# Side-chain changes in a minibinder against Leptospira ribosomal protein uS5

Target, small ribosomal subunit protein uS5 of Leptospira interrogans serovar Lai: MAYQDEESKEYSEKVVKIDRVAKVVKGGRRFSFNALSVVGDQRGKVGIGFGKANEVPDAIRKSIESAKKHLVKINFKGHTIPHEVIGKFKSARVILKPSTAGTGIIAGASVRSIVEKAGIQDVLTKSWGSSNPVNIVKATLDALEQLETPILAAKKRGISLNKLFGKD

Starting binder, 85 residues: SLIKEYEREFRELFKNDPEEFEQKFKYLIEELKRRAEEDDDDDDDDDGFDYKASARSLIVLYKLAKEDPDNADTFLDIMAIAAAQ

The predicted pose of the binder on its target:
Amino acid sequence: MAYQDEESKEYSEKVVKIDRVAKVVKGGRRFSFNALSVVGDQRGKVGIGFGKANEVPDAIRKSIESAKKHLVKINFKGHTIPHEVIGKFKSARVILKPSTAGTGIIAGASVRSIVEKAGIQDVLTKSWGSSNPVNIVKATLDALEQLETPILAAKKRGISLNKLFGKD
Amino acid sequence: SLIKEYEREFRELFKNDPEEFEQKFKYLIEELKRRAEEDDDDDDDDDGFDYKASARSLIVLYKLAKEDPDNADTFLDIMAIAAAQ
């Protein structure tokens, strides 16, 4: 039952980006902060979250809380991914490719922050179209959400495969 | 702009002379704490500058920059903005 004890488990957390946000207050301009964080259990659950606050520690705390509410479960194949995928967000594009054991994570910092927290140990990646870490992280998560195991794909098409024996 | 000049100065000092950066950082934190004590004497807790909050944010940003050198510039840039407030 370790699967159902996630609330008591330690999540690995990483702050990806902090931005200032201009805030109009009585007497002038002040800044608040927006934080983007990633959380994951290295066992296939990973999420991102945003937090906004007047202080950096509070923005980070809120972003981590938000990330824990938006966890997605991804499908592995051993220590890598089951198939190639392309994720998209705005102009950002990220491709993830399966790789052999021992390859490691070949990724820029933004992509690495997500795939590492998800528990992927071997993967080849490339990003293009945007240099914005927020967009790259969101595109990476989009790619991860598309992953299907070969068993799941075959199960979805099981009836089709039986008919395919006689035709396409 | 003045903030961009602070960002450049913070990055250069952190990279080239981290010991001096740390000493200047400690001085800044002590100054913020001293100013926070002056505000406590006033009893007015309205939206004046919150020196304690600024100190807390700067401490976290410095820790993040030390722990993640590859991304240190992003945290140092935010530190410069927080320090200019």

The target site joins strand residues Lys14 to Ile18, Arg20 and Phe33 with loop residue Glu55 and helical residues Val56 and Pro57. It mixes hydrophobic and charged side chains, and the binder meets it mainly with helices 3 and 4. None of these binders has been made or assayed, so all structures and binding effects are computed.

## N71R and Q85S

In the starting binder, Asn71 on helix 4 grazes target Lys14 and Ala109, and the terminal Gln85 rests on target Phe31. The variant ranks worse, and the model cannot place it reliably. An arginine near Lys14 may be repelled, although the shorter Ser85 could also contribute.

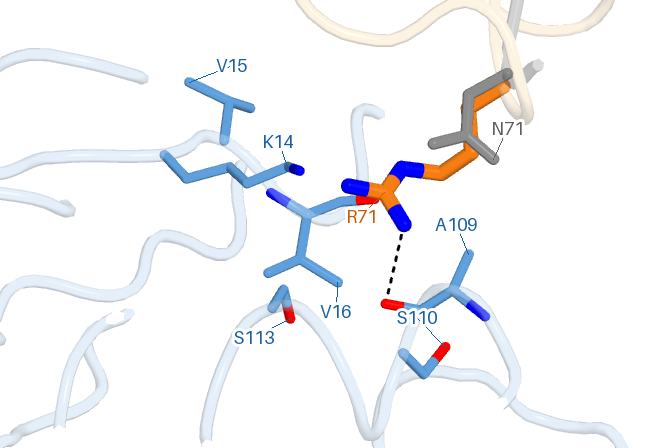
N71R near target Lys14, Val15 and Ala109, with the old side chain gray, the new one orange and target residues blue. The close-ups each come from a single predicted structure, whose polar contacts are dashed; the text goes by what most predictions agree on, which may be fewer bonds.

## F49H and V60I

Binder Phe49 lies in a loop without lasting target contact, while Val60 on helix 3 sits against target Val56 and Pro57. Together the changes are predicted to impair binding. No dependable pose emerges. Isoleucine's extra carbon may crowd a close fit, but an effect of His49 cannot be excluded.

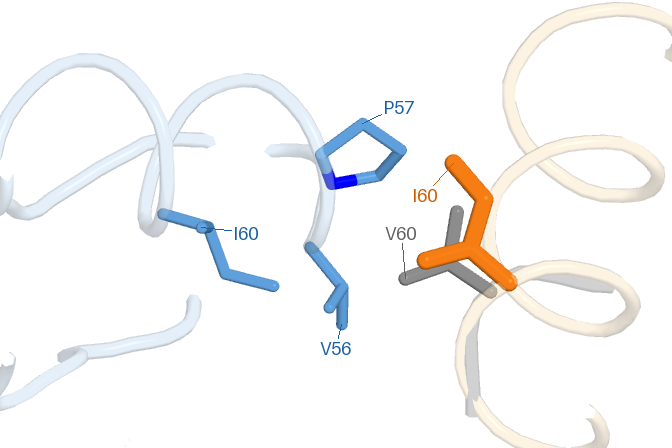
V60I beside target Val56, Pro57 and Ile60, with the variant overlaid on the earlier pose.

## R11K and I78L

Binder Arg11 on helix 1 has no regular partner on the target, whereas Ile78 on helix 4 contacts target Ile18, Asp19 and Phe33. By the model, this variant is less likely to bind. Its position on the target is uncertain. Both changes are conservative, but leucine branches farther from the backbone than isoleucine and may fit this patch less well.

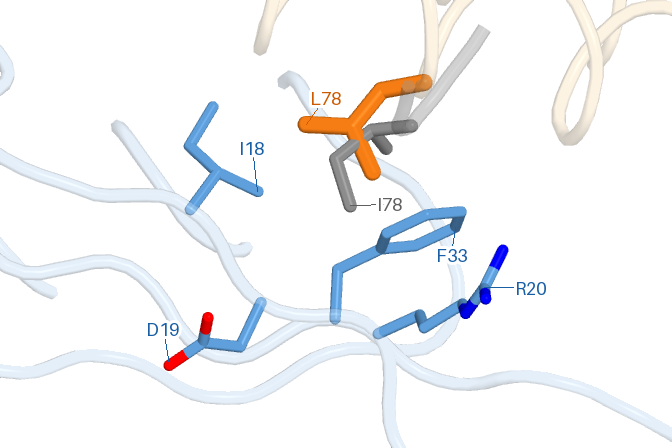
I78L among target Ile18, Asp19, Arg20 and Phe33.

## L61N and L64A

Both leucines belong to binder helix 3: Leu61 lies against target Ile18 and Val56, and Leu64 brushes target Val15, Ile18 and Ile60. Replacing them is predicted to destabilize the complex. The model finds no convincing arrangement, plausibly because a polar amide and a small methyl group cover this hydrophobic surface poorly.

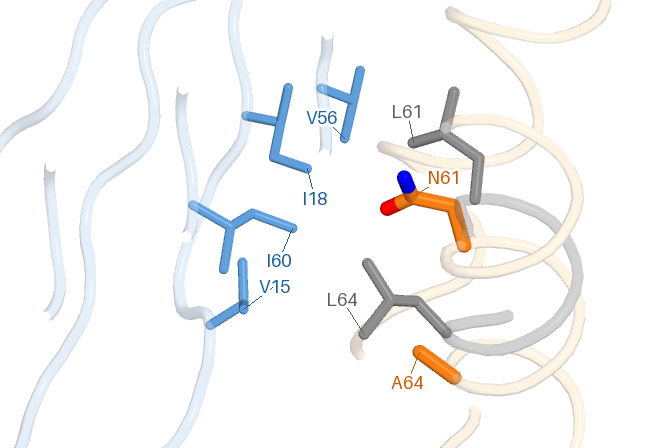
L61N and L64A facing target Val15, Ile18, Val56 and Ile60, with the variant overlaid on the earlier pose.

## E7R and Q85A

Binder Glu7 on helix 1 makes no consistent target contact, and Gln85 touches target Phe31. The variant ranks about level with the starting design, which is retained. Neither new residue engages the target. The Gln85 contact therefore seems dispensable, which makes Arg71 the likelier problem in the N71R and Q85S variant.

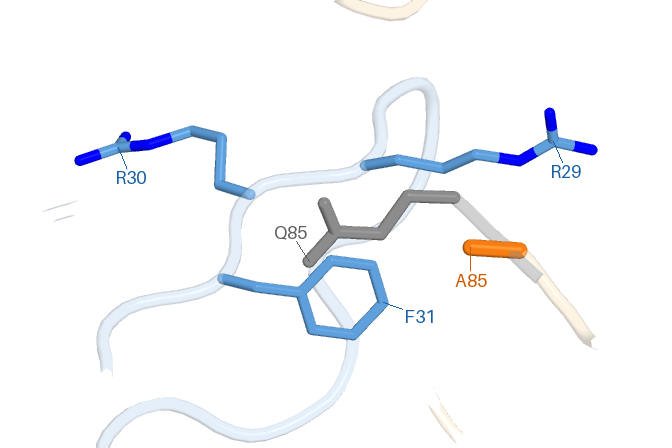
Q85A near target Arg29, Arg30 and Phe31.

## F49W and L61F

These changes enlarge binder Phe49, which has no persistent target contact, and Leu61, which meets target Ile18 and Val56. They are expected to reduce affinity. The binder has no well-defined pose. Position 61 may need leucine's shape as well as its hydrophobicity, though neither replacement there is tested alone.

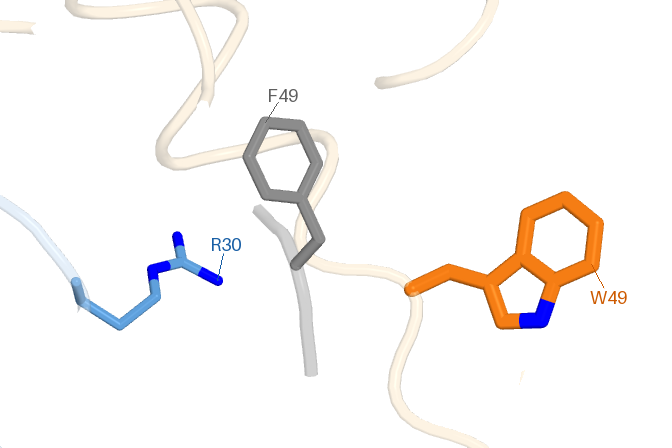
F49W near target Arg30, with the variant overlaid on the earlier pose.

## D47G and S57N

Binder Asp47 is a loop residue with no stable target contact. Ser57 on helix 3 touches target Val56 and hydrogen-bonds to its backbone. This variant ranks better and becomes the best design so far, with both changes carried forward.

Asn57 keeps the hydrogen bond and the Val56 contact while also reaching target Phe33 and Glu55. The longer polar side chain probably fills the space more fully. Gly47 does not engage the target, but it could help by loosening the loop or removing negative charge.

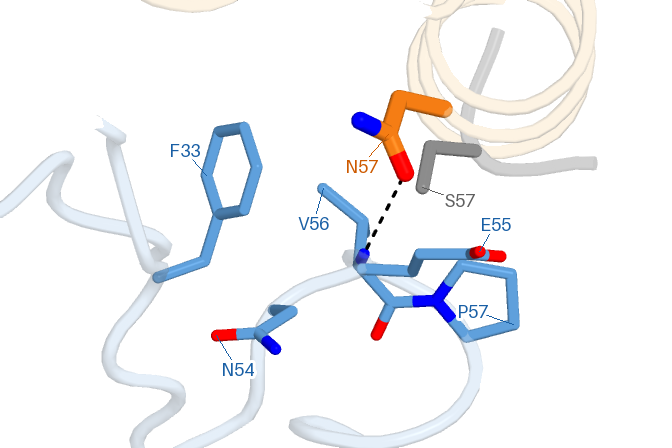
S57N among target Phe33, Asn54, Glu55, Val56 and Pro57.

## I78W and I81Y

On binder helix 4, Ile78 contacts target Ile18, Asp19 and Phe33, and Ile81 lies along target Arg20. The aromatic pair is predicted to impair binding relative to the best design so far.

The binder shifts, leaving Trp78 on target Phe31 and Phe33 and Tyr81 only skimming target Val24 and Arg29. Binder Phe75 loses target Ile18, while binder Leu64, Asp70 and Asn71 pick up target Ile18, Pro133 and Lys17, respectively. The rings may be too bulky for the original seating of the helix.

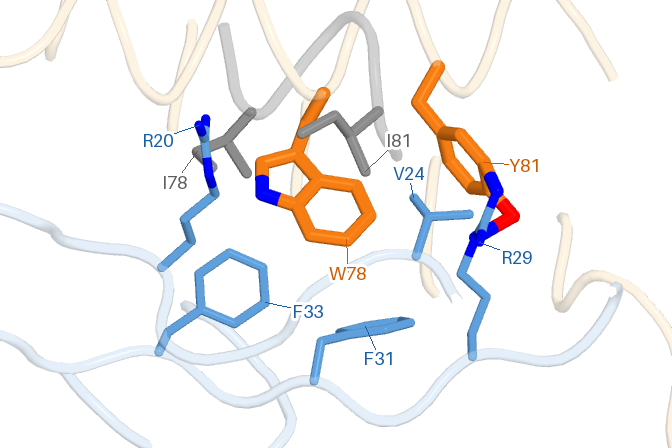
I78W and I81Y near target Arg20, Val24, Arg29, Phe31 and Phe33, with the old binder overlaid on the new pose.

## E19A and N71L

Binder Glu19 on helix 2 has no sustained target contact, and Asn71 now only grazes target Ala109. The pair is expected to enhance affinity greatly, and both changes join the best design so far.

Leu71 settles against target Val15 and Lys17, and the pose moves. Binder Thr74 now touches target Ile18 and hydrogen-bonds to its backbone, binder Asp77 forms a salt bridge with target Arg20, and binder Phe75 leaves Ile18. Leucine suits valine and the hydrocarbon stem of lysine, so it may anchor helix 4 along the strand. Its effect is not separated from that of Ala19, which makes no lasting contact.

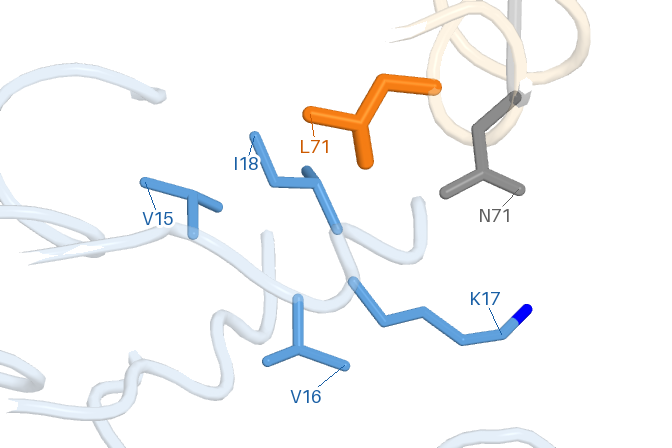
N71L against target Val15, Val16, Lys17 and Ile18, with the old binder overlaid on the new pose.

## R56E and V60L

On binder helix 3, Arg56 forms a salt bridge with target Glu55, and Val60 rests on target Pro57. By the model, the variant is far less likely to bind than the best design so far. It cannot be positioned with confidence. Glu56 would replace attraction with repulsion, and Leu60, like isoleucine earlier, may be too large.

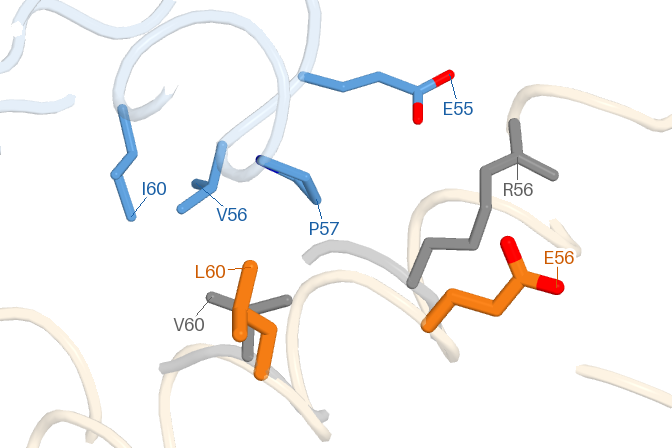
R56E and V60L near target Glu55, Val56, Pro57 and Ile60, with the variant overlaid on the earlier pose.

## K15Y and T74V

Binder Lys15 on helix 1 has no steady partner on the target, while Thr74 both touches target Ile18 and bonds to its backbone. Predicted binding is essentially unchanged, and neither change is kept. Tyr15 gains no contact, and Val74 retains the packing without the hydrogen bond. Valine resembles threonine in shape, so fit may matter more here than the hydroxyl.

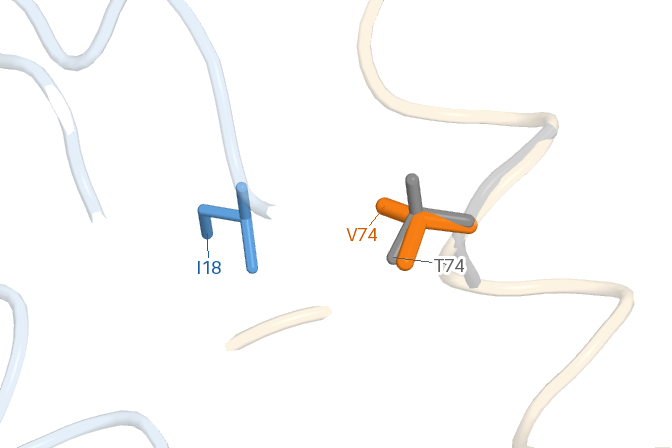
T74V beside target Ile18.

## T74V and D77E

Here the replacement of binder Thr74, the partner of target Ile18, accompanies a lengthening of Asp77, which pairs with target Arg20. The ranking is about the same, so the best design so far stands.

Val74 again contacts Ile18, and Glu77 preserves the salt bridge, suggesting that the flexible arginine accommodates either acid. Binder Asp50 gains a salt bridge to target Arg30, and binder Ile78 and Ile81 reach target Arg20 and Phe31, respectively, without evident benefit.

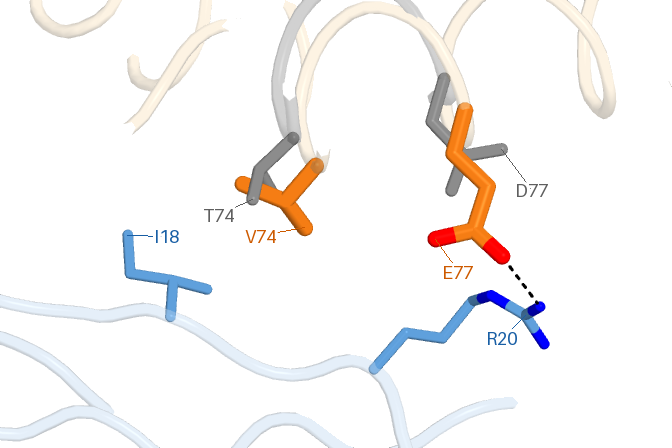
T74V and D77E beside target Ile18 and Arg20.

## F25L and D77E

Binder Phe25 on helix 2 has no regular target contact, and Asp77 bridges to target Arg20. This combination is predicted to destabilize the complex.

Glu77 holds the bridge and binder Ile81 gains target Phe31, but binder Asn57 loses target Glu55. Because D77E is tolerated alongside T74V, suspicion falls on Leu25. It does not engage the target and might instead disturb the binder's own packing, which the contacts cannot establish.

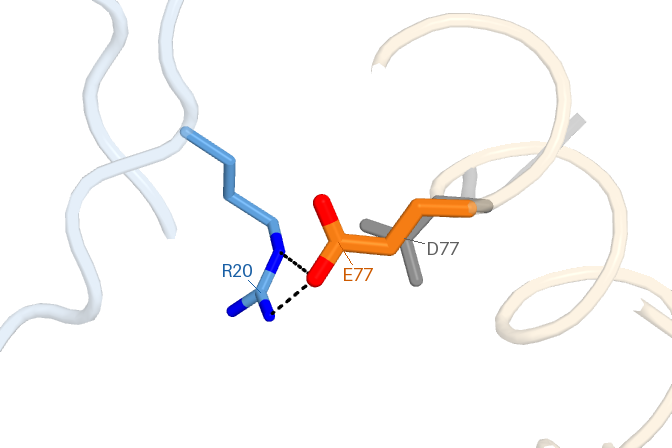
D77E beside target Arg20.

## A53Y and D68W

Binder Ala53 on helix 3 sits against target Glu55, and Asp68, in the loop after that helix, forms a salt bridge with target Lys14. The variant ranks far worse. No credible pose is found. Tyrosine may not fit where a methyl group did, and tryptophan gives up the charge that complements Lys14.

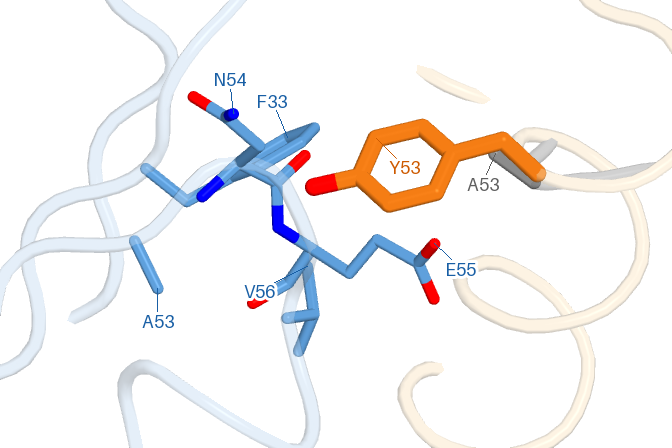
Binder A53Y near target Phe33, Asn54, Glu55 and Val56, with the variant overlaid on the earlier pose.

## D68H and L71F

Binder Asp68 pairs with target Lys14, and Leu71 lies on target Val15 and Lys17. Changing both is expected to reduce affinity sharply.

His68 makes no lasting contact. Phe71 keeps leucine's partners and adds target Ile18, but the binder shifts: its Thr74, Ile78 and Ile81 lose their packing against target Ile18, Phe33 and Arg20, respectively. The ring may displace helix 4, and the missing salt bridge could add to the loss.

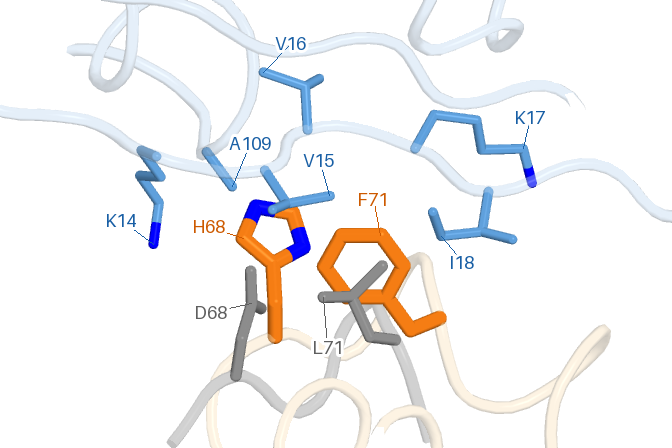
D68H and L71F near target Lys14, Val15, Lys17, Ile18 and Ala109.

## The resulting design and the target's preferences

The best design overall carries E19A, D47G, S57N and N71L. It ranks far better than the start, and its interface is predicted with confidence.

Final binder: SLIKEYEREFRELFKNDPAEFEQKFKYLIEELKRRAEEDDDDDDDDGGFDYKASARNLIVLYKLAKEDPDLADTFLDIMAIAAAQ

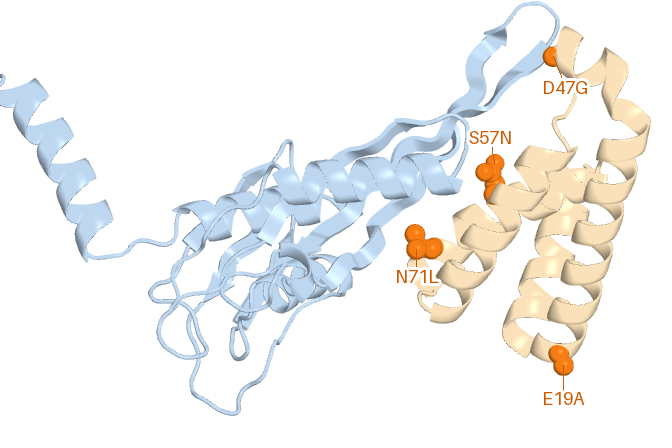
The final complex, with the target pale blue, the binder pale orange and side chains that differ from the start as orange spheres.

The predictions favor compact aliphatic side chains over the target's hydrophobic surface. On binder helix 4, Leu71 covers target Val15 and Lys17, Ile78 meets Phe33, and Ile81 lies along Arg20. Position 74 accepts threonine or valine against target Ile18. On helix 3, the favored set is Ala53 at target Glu55, Val60 at Pro57 and Leu61 at Ile18 and Val56, with Asn57 hydrogen-bonding to the Val56 backbone.

Around this packing, the model favors complementary charges: binder Arg56 for target Glu55, Asp68 for Lys14, and aspartate or glutamate at 77 for Arg20. It disfavors variants that remove the charge pairs at 56 or 68, put arginine at 71, enlarge Val60, alter Leu61 or Ile78, or add aromatic rings at 53, 71 or 81. Because every variant carries two changes, these preferences for individual positions remain inferences.